Side-chain replacements in a minibinder against PhnG

An arginine on a helix near the N-terminus marks the site studied here on PhnG, a protein of the phosphonate C-P lyase system from Phyllobacteriaceae. Beside that helix lies a sheet carrying both charged and hydrophobic side chains. Every structure and every effect on binding described here came from a prediction model, not from measurement.

Target: MDTAENQIAEDRRTRMALLSQASPKVFAKQWQQLGIDPEFEILRGPETGLVSLKGRIGGGGAPFPFGDATATRVSVRLVDNRVGHAMMLGRDTNRVTIAAVIDALCQNADDRKKIDSELLAPLEASILERDATRSAQTAATRVDFFTMVRGED

Starting minibinder, 88 residues: SKPEVYFVNLKFEKAPKYEDADELVSELEKTLGYDIFVFPFMGFGPKVKELTLVVNSEEDKEKKLEEIEKIVEKFSKKNKIKVTIKIE

This is the structural model for those sequences.
Amino acid sequence: MDTAENQIAEDRRTRMALLSQASPKVFAKQWQQLGIDPEFEILRGPETGLVSLKGRIGGGGAPFPFGDATATRVSVRLVDNRVGHAMMLGRDTNRVTIAAVIDALCQNADDRKKIDSELLAPLEASILERDATRSAQTAATRVDFFTMVRGED
Amino acid sequence: SKPEVYFVNLKFEKAPKYEDADELVSELEKTLGYDIFVFPFMGFGPKVKELTLVVNSEEDKEKKLEEIEKIVEKFSKKNKIKVTIKIE
């Protein structure tokens, strides 16, 4: 019971991180290719506001103040009453809304399996390819909002 | 208020250590699962002594809030930090 709930929480965090890190263009393409158009309503948001960032030099150590950034959050409800939430840096209300819909969809095991294989796996591959290219160019300035907040060991 | 969700703000009287707050969040997520979503936080300091979460309260609203209060009270006693809970 506790082990299964821990895995659900870990998977949810991993999913949010992947959705946040994927380029908007790749995210939109993969979402469209998934071919679903679930009906939903907005419960709250999209709301854009400032959040304080802290970063880590070299990907480790204690966080330090970095500055403020814009973040957008949204809550949605599917027609079957599943409720999803998302927050991402930036002002991309459409992407954050879709991320919240994905959060809600993944509460059903069949929907989650389809999303994992047909959306998240391609997104993860895209992120890994991009990061390998970018790490030589931008490593000193990278900010990973979800990874830094959660304290990766 | 239209939605079947509530924002819950946890205001810390003094800034907790990052690791202690992360433990609090992990316990909330473990206990409540998809009934909550804890907004990401970067750390705490003079300006940042709050945590915000959303609670899906369509069913068992009072029970979910009671569980949040129990977990927060346990954290408060363990870390000796008073926490004010505000529901919006």

At the start, binder Y34, I36 and F37 gathered around that arginine, target R12, while the binder's strands lay against target L43, R44, R73, H85 and M87. Each mutant was made from, and compared with, the best design so far, called the template.

1. Modelling I36L suggested poorer binding to the target. In the binder's second strand, I36 had hydrogen-bonded to target R12 through its backbone; the mutant had no reliable pose. Leucine keeps the same backbone atoms, so its weaker preference for strands may have mattered. The template was kept.

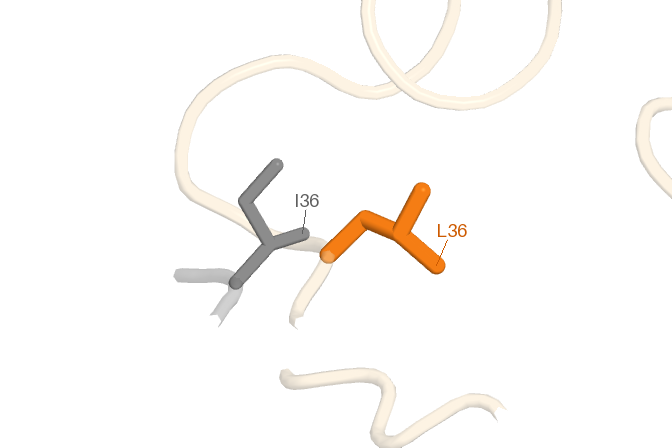
I36L, with no target residue near enough to draw; close-ups show old side chains in gray, new ones in orange and target residues in blue. The close-ups each come from a single predicted structure, whose polar contacts are dashed; the text goes by what most predictions agree on, which may be fewer bonds.

2. The Y34K mutant's affinity was estimated to be lower than the template's. Binder loop residue Y34 had rested against target I8, R12 and Q107 and hydrogen-bonded to R15. The mutant could not be placed with confidence, plausibly because lysine removed the ring and brought positive charge close to arginines.

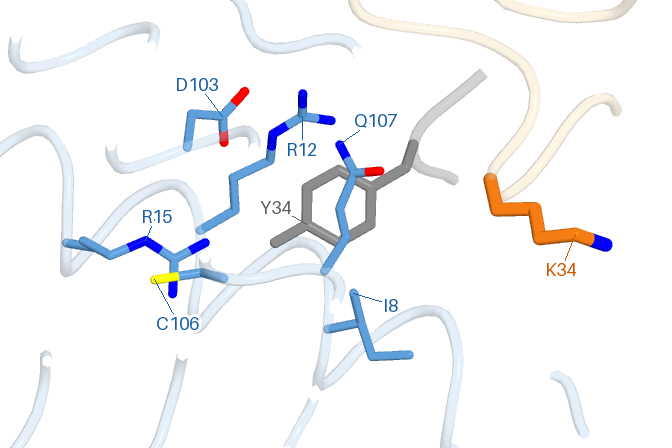
Y34K beside target I8, R12, R15, D103 and Q107.

3. With E29I and F37L together, predicted binding went down sharply. On the binder's first helix, E29 had touched target A9 and formed a salt bridge with R13, while strand residue F37 had covered target R12, M16 and H85. No dependable pose emerged, and neither replacement could be blamed alone.

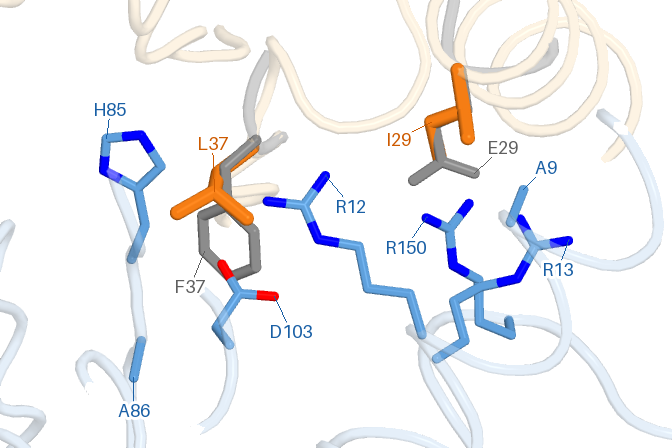
E29I and F37L laid onto the earlier pose, with target A9, R12, R13 and H85.

4. Computed binding after D22P was weaker. Binder D22 had no consistent target contact, and the mutant's placement was uncertain. Proline lacks a backbone amide hydrogen, so it may have disturbed the first helix, where this residue sits.

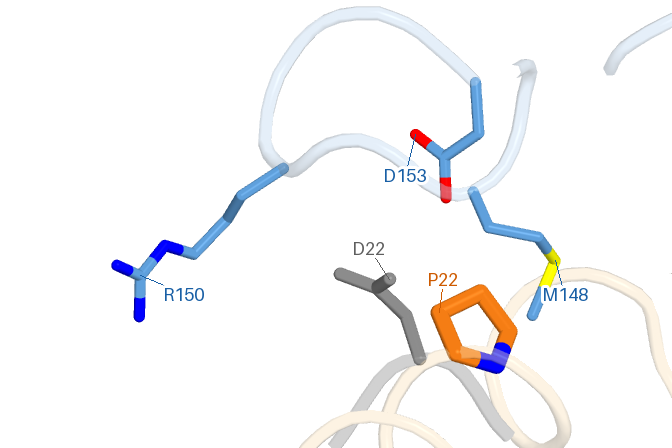
D22P near target M148, R150 and D153.

5. The replacement V54S loosened the binder's predicted hold. In its third strand, V54 had lain against target H85; serine hydrogen-bonded to that histidine instead, and the pose moved. The polar contact apparently did not repay the loss of nonpolar surface.

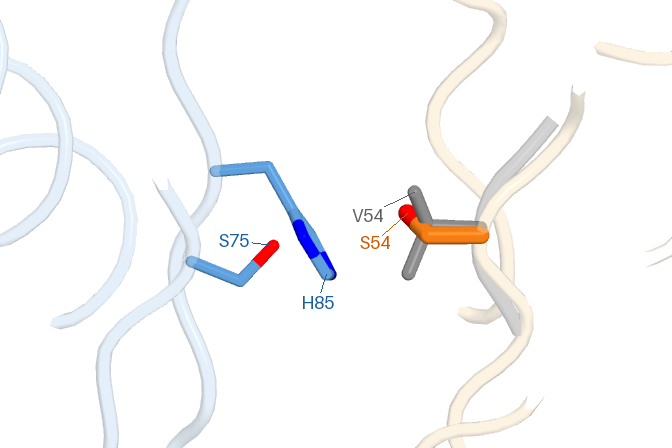
V54S with target S75 and H85.

6. Evaluating F44I with E58T suggested poorer binding. Binder F44, in the second strand, had only grazed target K54, and loop residue E58 had no lasting partner on the target. The mutant gave no trustworthy pose, which such sparse contacts did not explain.

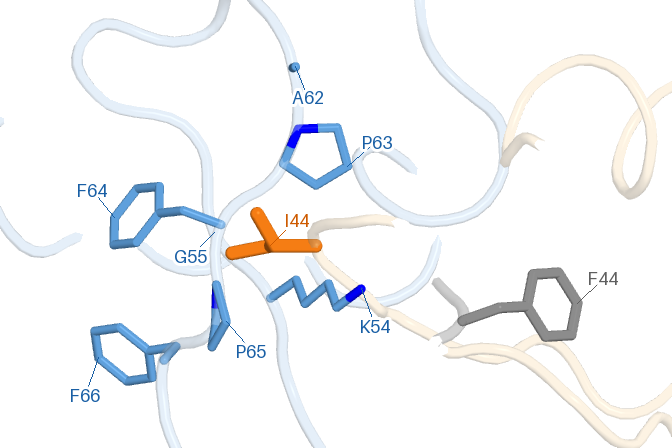
F44I laid onto the earlier pose, near target K54, G55 and F64.

7. The affinity of the F44D mutant was estimated to be below the template's. Aspartate might have paired with target K54, but again no pose was well defined. Both mutants at this position lacked the aromatic ring, which perhaps supported the binder's own strand.

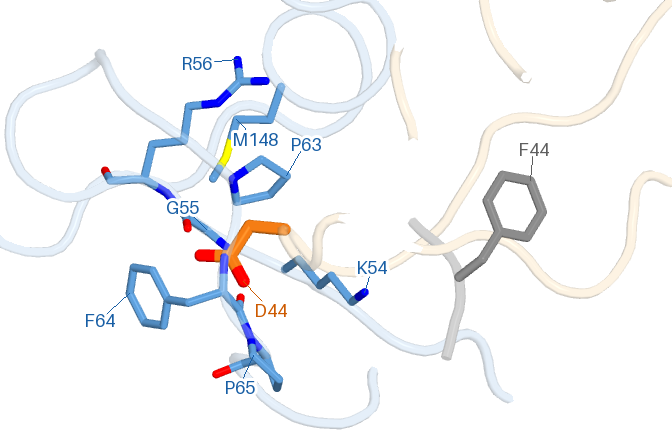
F44D laid onto the earlier pose, near target K54, G55 and R56.

8. With F7Y and P40S, predicted binding went up greatly. In the binder's first strand, Y7 kept the phenylalanine's packing against target R44 and R73 and added hydrogen bonds to E47 and R73. In the second strand, S40 only brushed target M87, on which proline had rested. The pose shifted, bringing binder K2 and P3 against target R77. A hydroxyl suits these charged neighbours, and removing proline may have regularized the strand, but the effects were not separated. This mutant became the template.

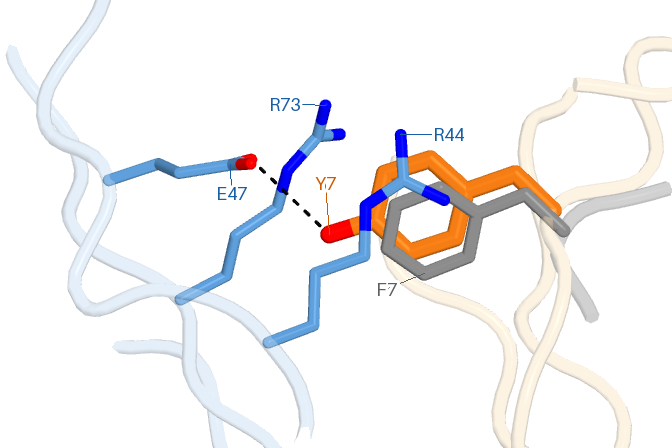
F7Y with target R44, E47 and R73.

9. Modelled binding after E29F was stronger. The binder's glutamate had formed a salt bridge with target R13, whereas phenylalanine lay along the target helix at E5, I8 and A9. As the pose adjusted, binder K2 and P3 moved from target R77 to L43, and the backbone of binder V5 hydrogen-bonded to target R44. Broad packing seemed to be worth more here than the charge pair. E29F was carried into the template.

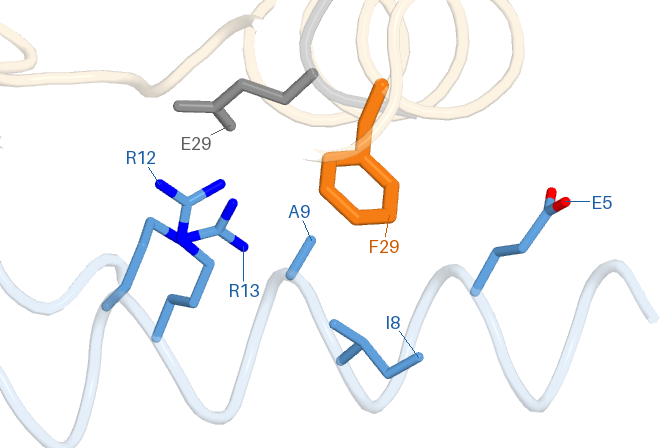
E29F with target E5, I8, A9 and R13.

10. The replacement N56R made the predicted hold much looser. In the binder's third strand, N56 had touched target V83 and H85 and hydrogen-bonded to the histidine. Arginine kept V83 but reached to the backbone of target N81, leaving H85 as the pose changed. The shorter amide probably fitted this spacing better.

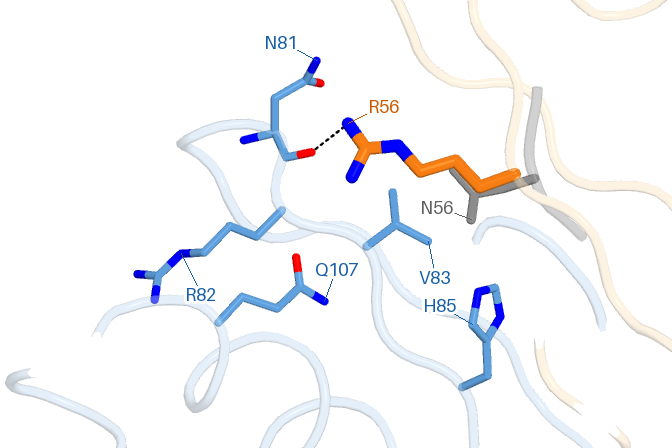
N56R with target N81, V83 and H85.

11. Modelling M42V suggested poorer binding. From the binder's second strand, M42 had reached target L53, whereas valine scarcely met S52. The binder also shifted, losing its K2 and P3 contacts with target L43. Valine was likely too short to replace the flexible methionine.

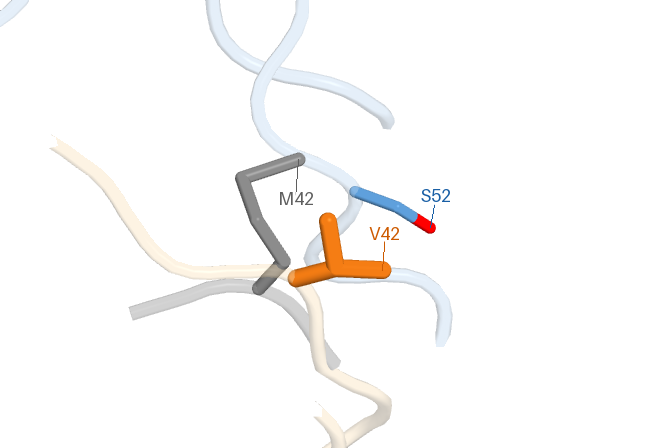
M42V near target S52, with the old binder laid onto the new pose.

12. The Y18N mutant's affinity was estimated to be far lower than the template's. Binder Y18, in the first helix, had only skimmed target R13, and asparagine made similarly slight contact with E152 in an altered pose. These contacts did not account for so large an effect.

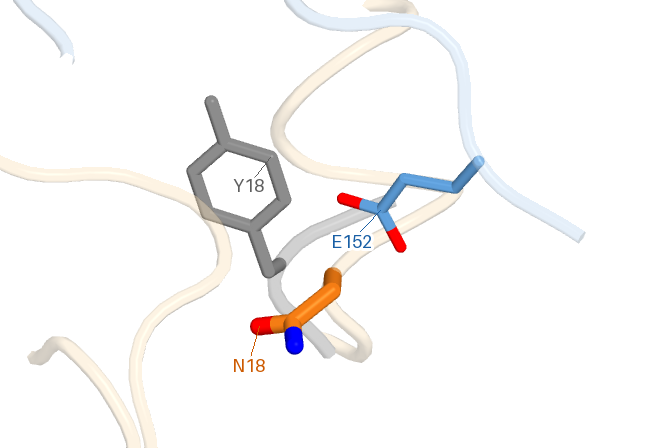
Y18N near target E152, with the old binder laid onto the new pose.

13. With K2V and F37E, computed binding fell steeply. K2, in the binder's N-terminal loop, had leaned on target L43, and F37 on R12, M16 and H85. The mutant had no convincing pose. As in mutant 3, losing the F37 ring was a plausible cause, but a second replacement left this unproven.

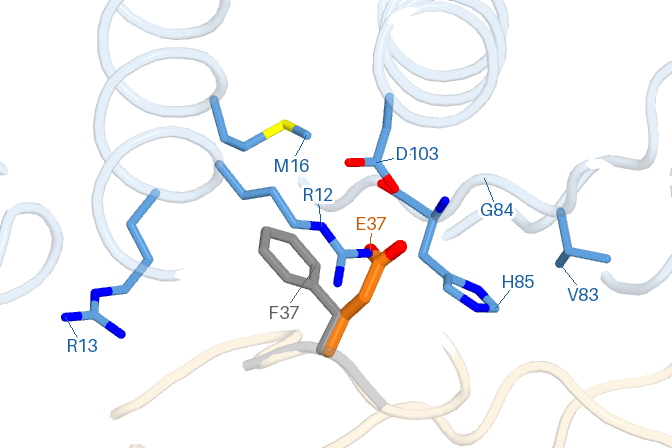
F37E laid onto the earlier pose, with target R12, M16 and H85.

14. Predicted binding after K30R was much weaker. Binder helix residue K30 had formed a salt bridge with target D2, whereas arginine made only glancing contact with M1 and N6. In the shifted pose, binder F29 also left target E5. The charge was conserved, so the bulkier end of the side chain may have fitted poorly.

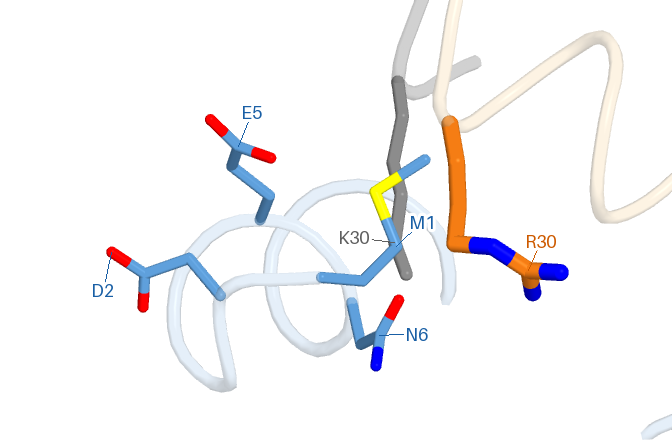
K30R with target M1, D2, E5 and N6.

15. Replacements Y6L and Y18W together loosened the modelled hold considerably. Binder Y6, in the first strand, had made marginal contact with target R44, as had Y18 with R13. The mutant found no reliable pose. The tyrosines may have helped shape the binder itself, though their roles were not separated here.

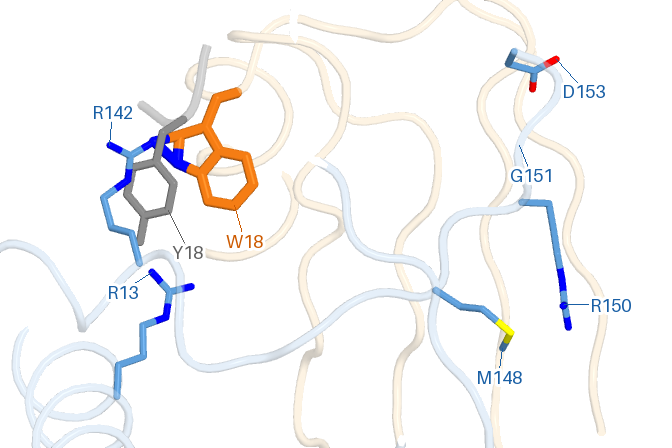
Y18W near target R13, R142, M148 and R150.

16. Evaluating Y6E suggested far poorer binding. Like tyrosine, glutamate hardly touched target R44, but the pose moved, and binder V5 lost its backbone hydrogen bond to R44 and its contact with target H85. Position 6 therefore seemed to act indirectly, by positioning the first strand.

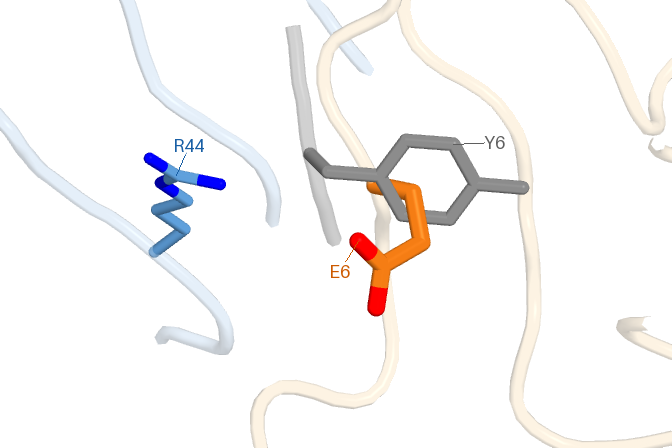
Y6E with target R44.

17. The F39W mutant's affinity was estimated to be higher than the template's. In the binder's second strand, F39 had lain against target R73, H85, A86 and M87. Tryptophan kept R73 but otherwise met R44, E47 and V74 in a shifted pose, and its broad indole plausibly suited those long charged side chains. Binder K2 and P3 returned to target R77, but they had also done so in mutants 11 and 12, so that move was unlikely to explain the gain. This mutant became the template.

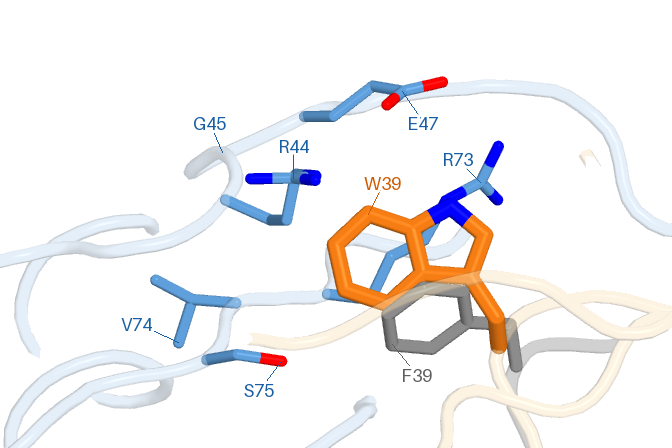
F39W with target R44, E47, R73 and V74, with the old binder laid onto the new pose.

The best design carried F7Y, E29F, F39W and P40S. Its interface was modelled with confidence, and its predicted binding was far better than that of the start.

Final minibinder: SKPEVYYVNLKFEKAPKYEDADELVSELFKTLGYDIFVWSFMGFGPKVKELTLVVNSEEDKEKKLEEIEKIVEKFSKKNKIKVTIKIE

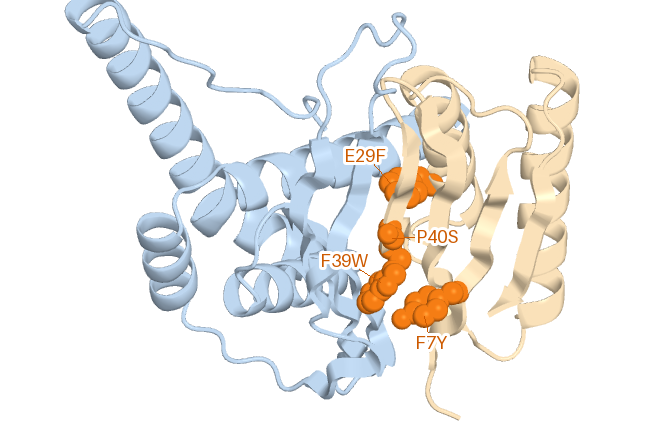
The whole final complex, with the target pale blue, the binder pale orange and side chains that differ from the start as orange spheres.

For this target, the predictions favor aromatic side chains against its arginines. In the final model, binder Y34 and F37 flanked target R12, F29 had settled against R13, Y7 lay on R44, and W39 covered R44 and R73. Y7 arrived together with S40, so the two are best kept as a pair. At target H85, the predictions favor nonpolar V54 beside the short hydrogen-bonding N56. They also favor a long, flexible M42 in the stretch where binder F41, G43 and G45 paired backbone to backbone with target S52 and K54, along with isoleucine at 36 and lysine at 30. They argue against proline at binder position 22, against putting charged residues at 6, 34, 44 or 56, and against discarding Y6, Y18 or F44 merely because their contact with the target looks slight.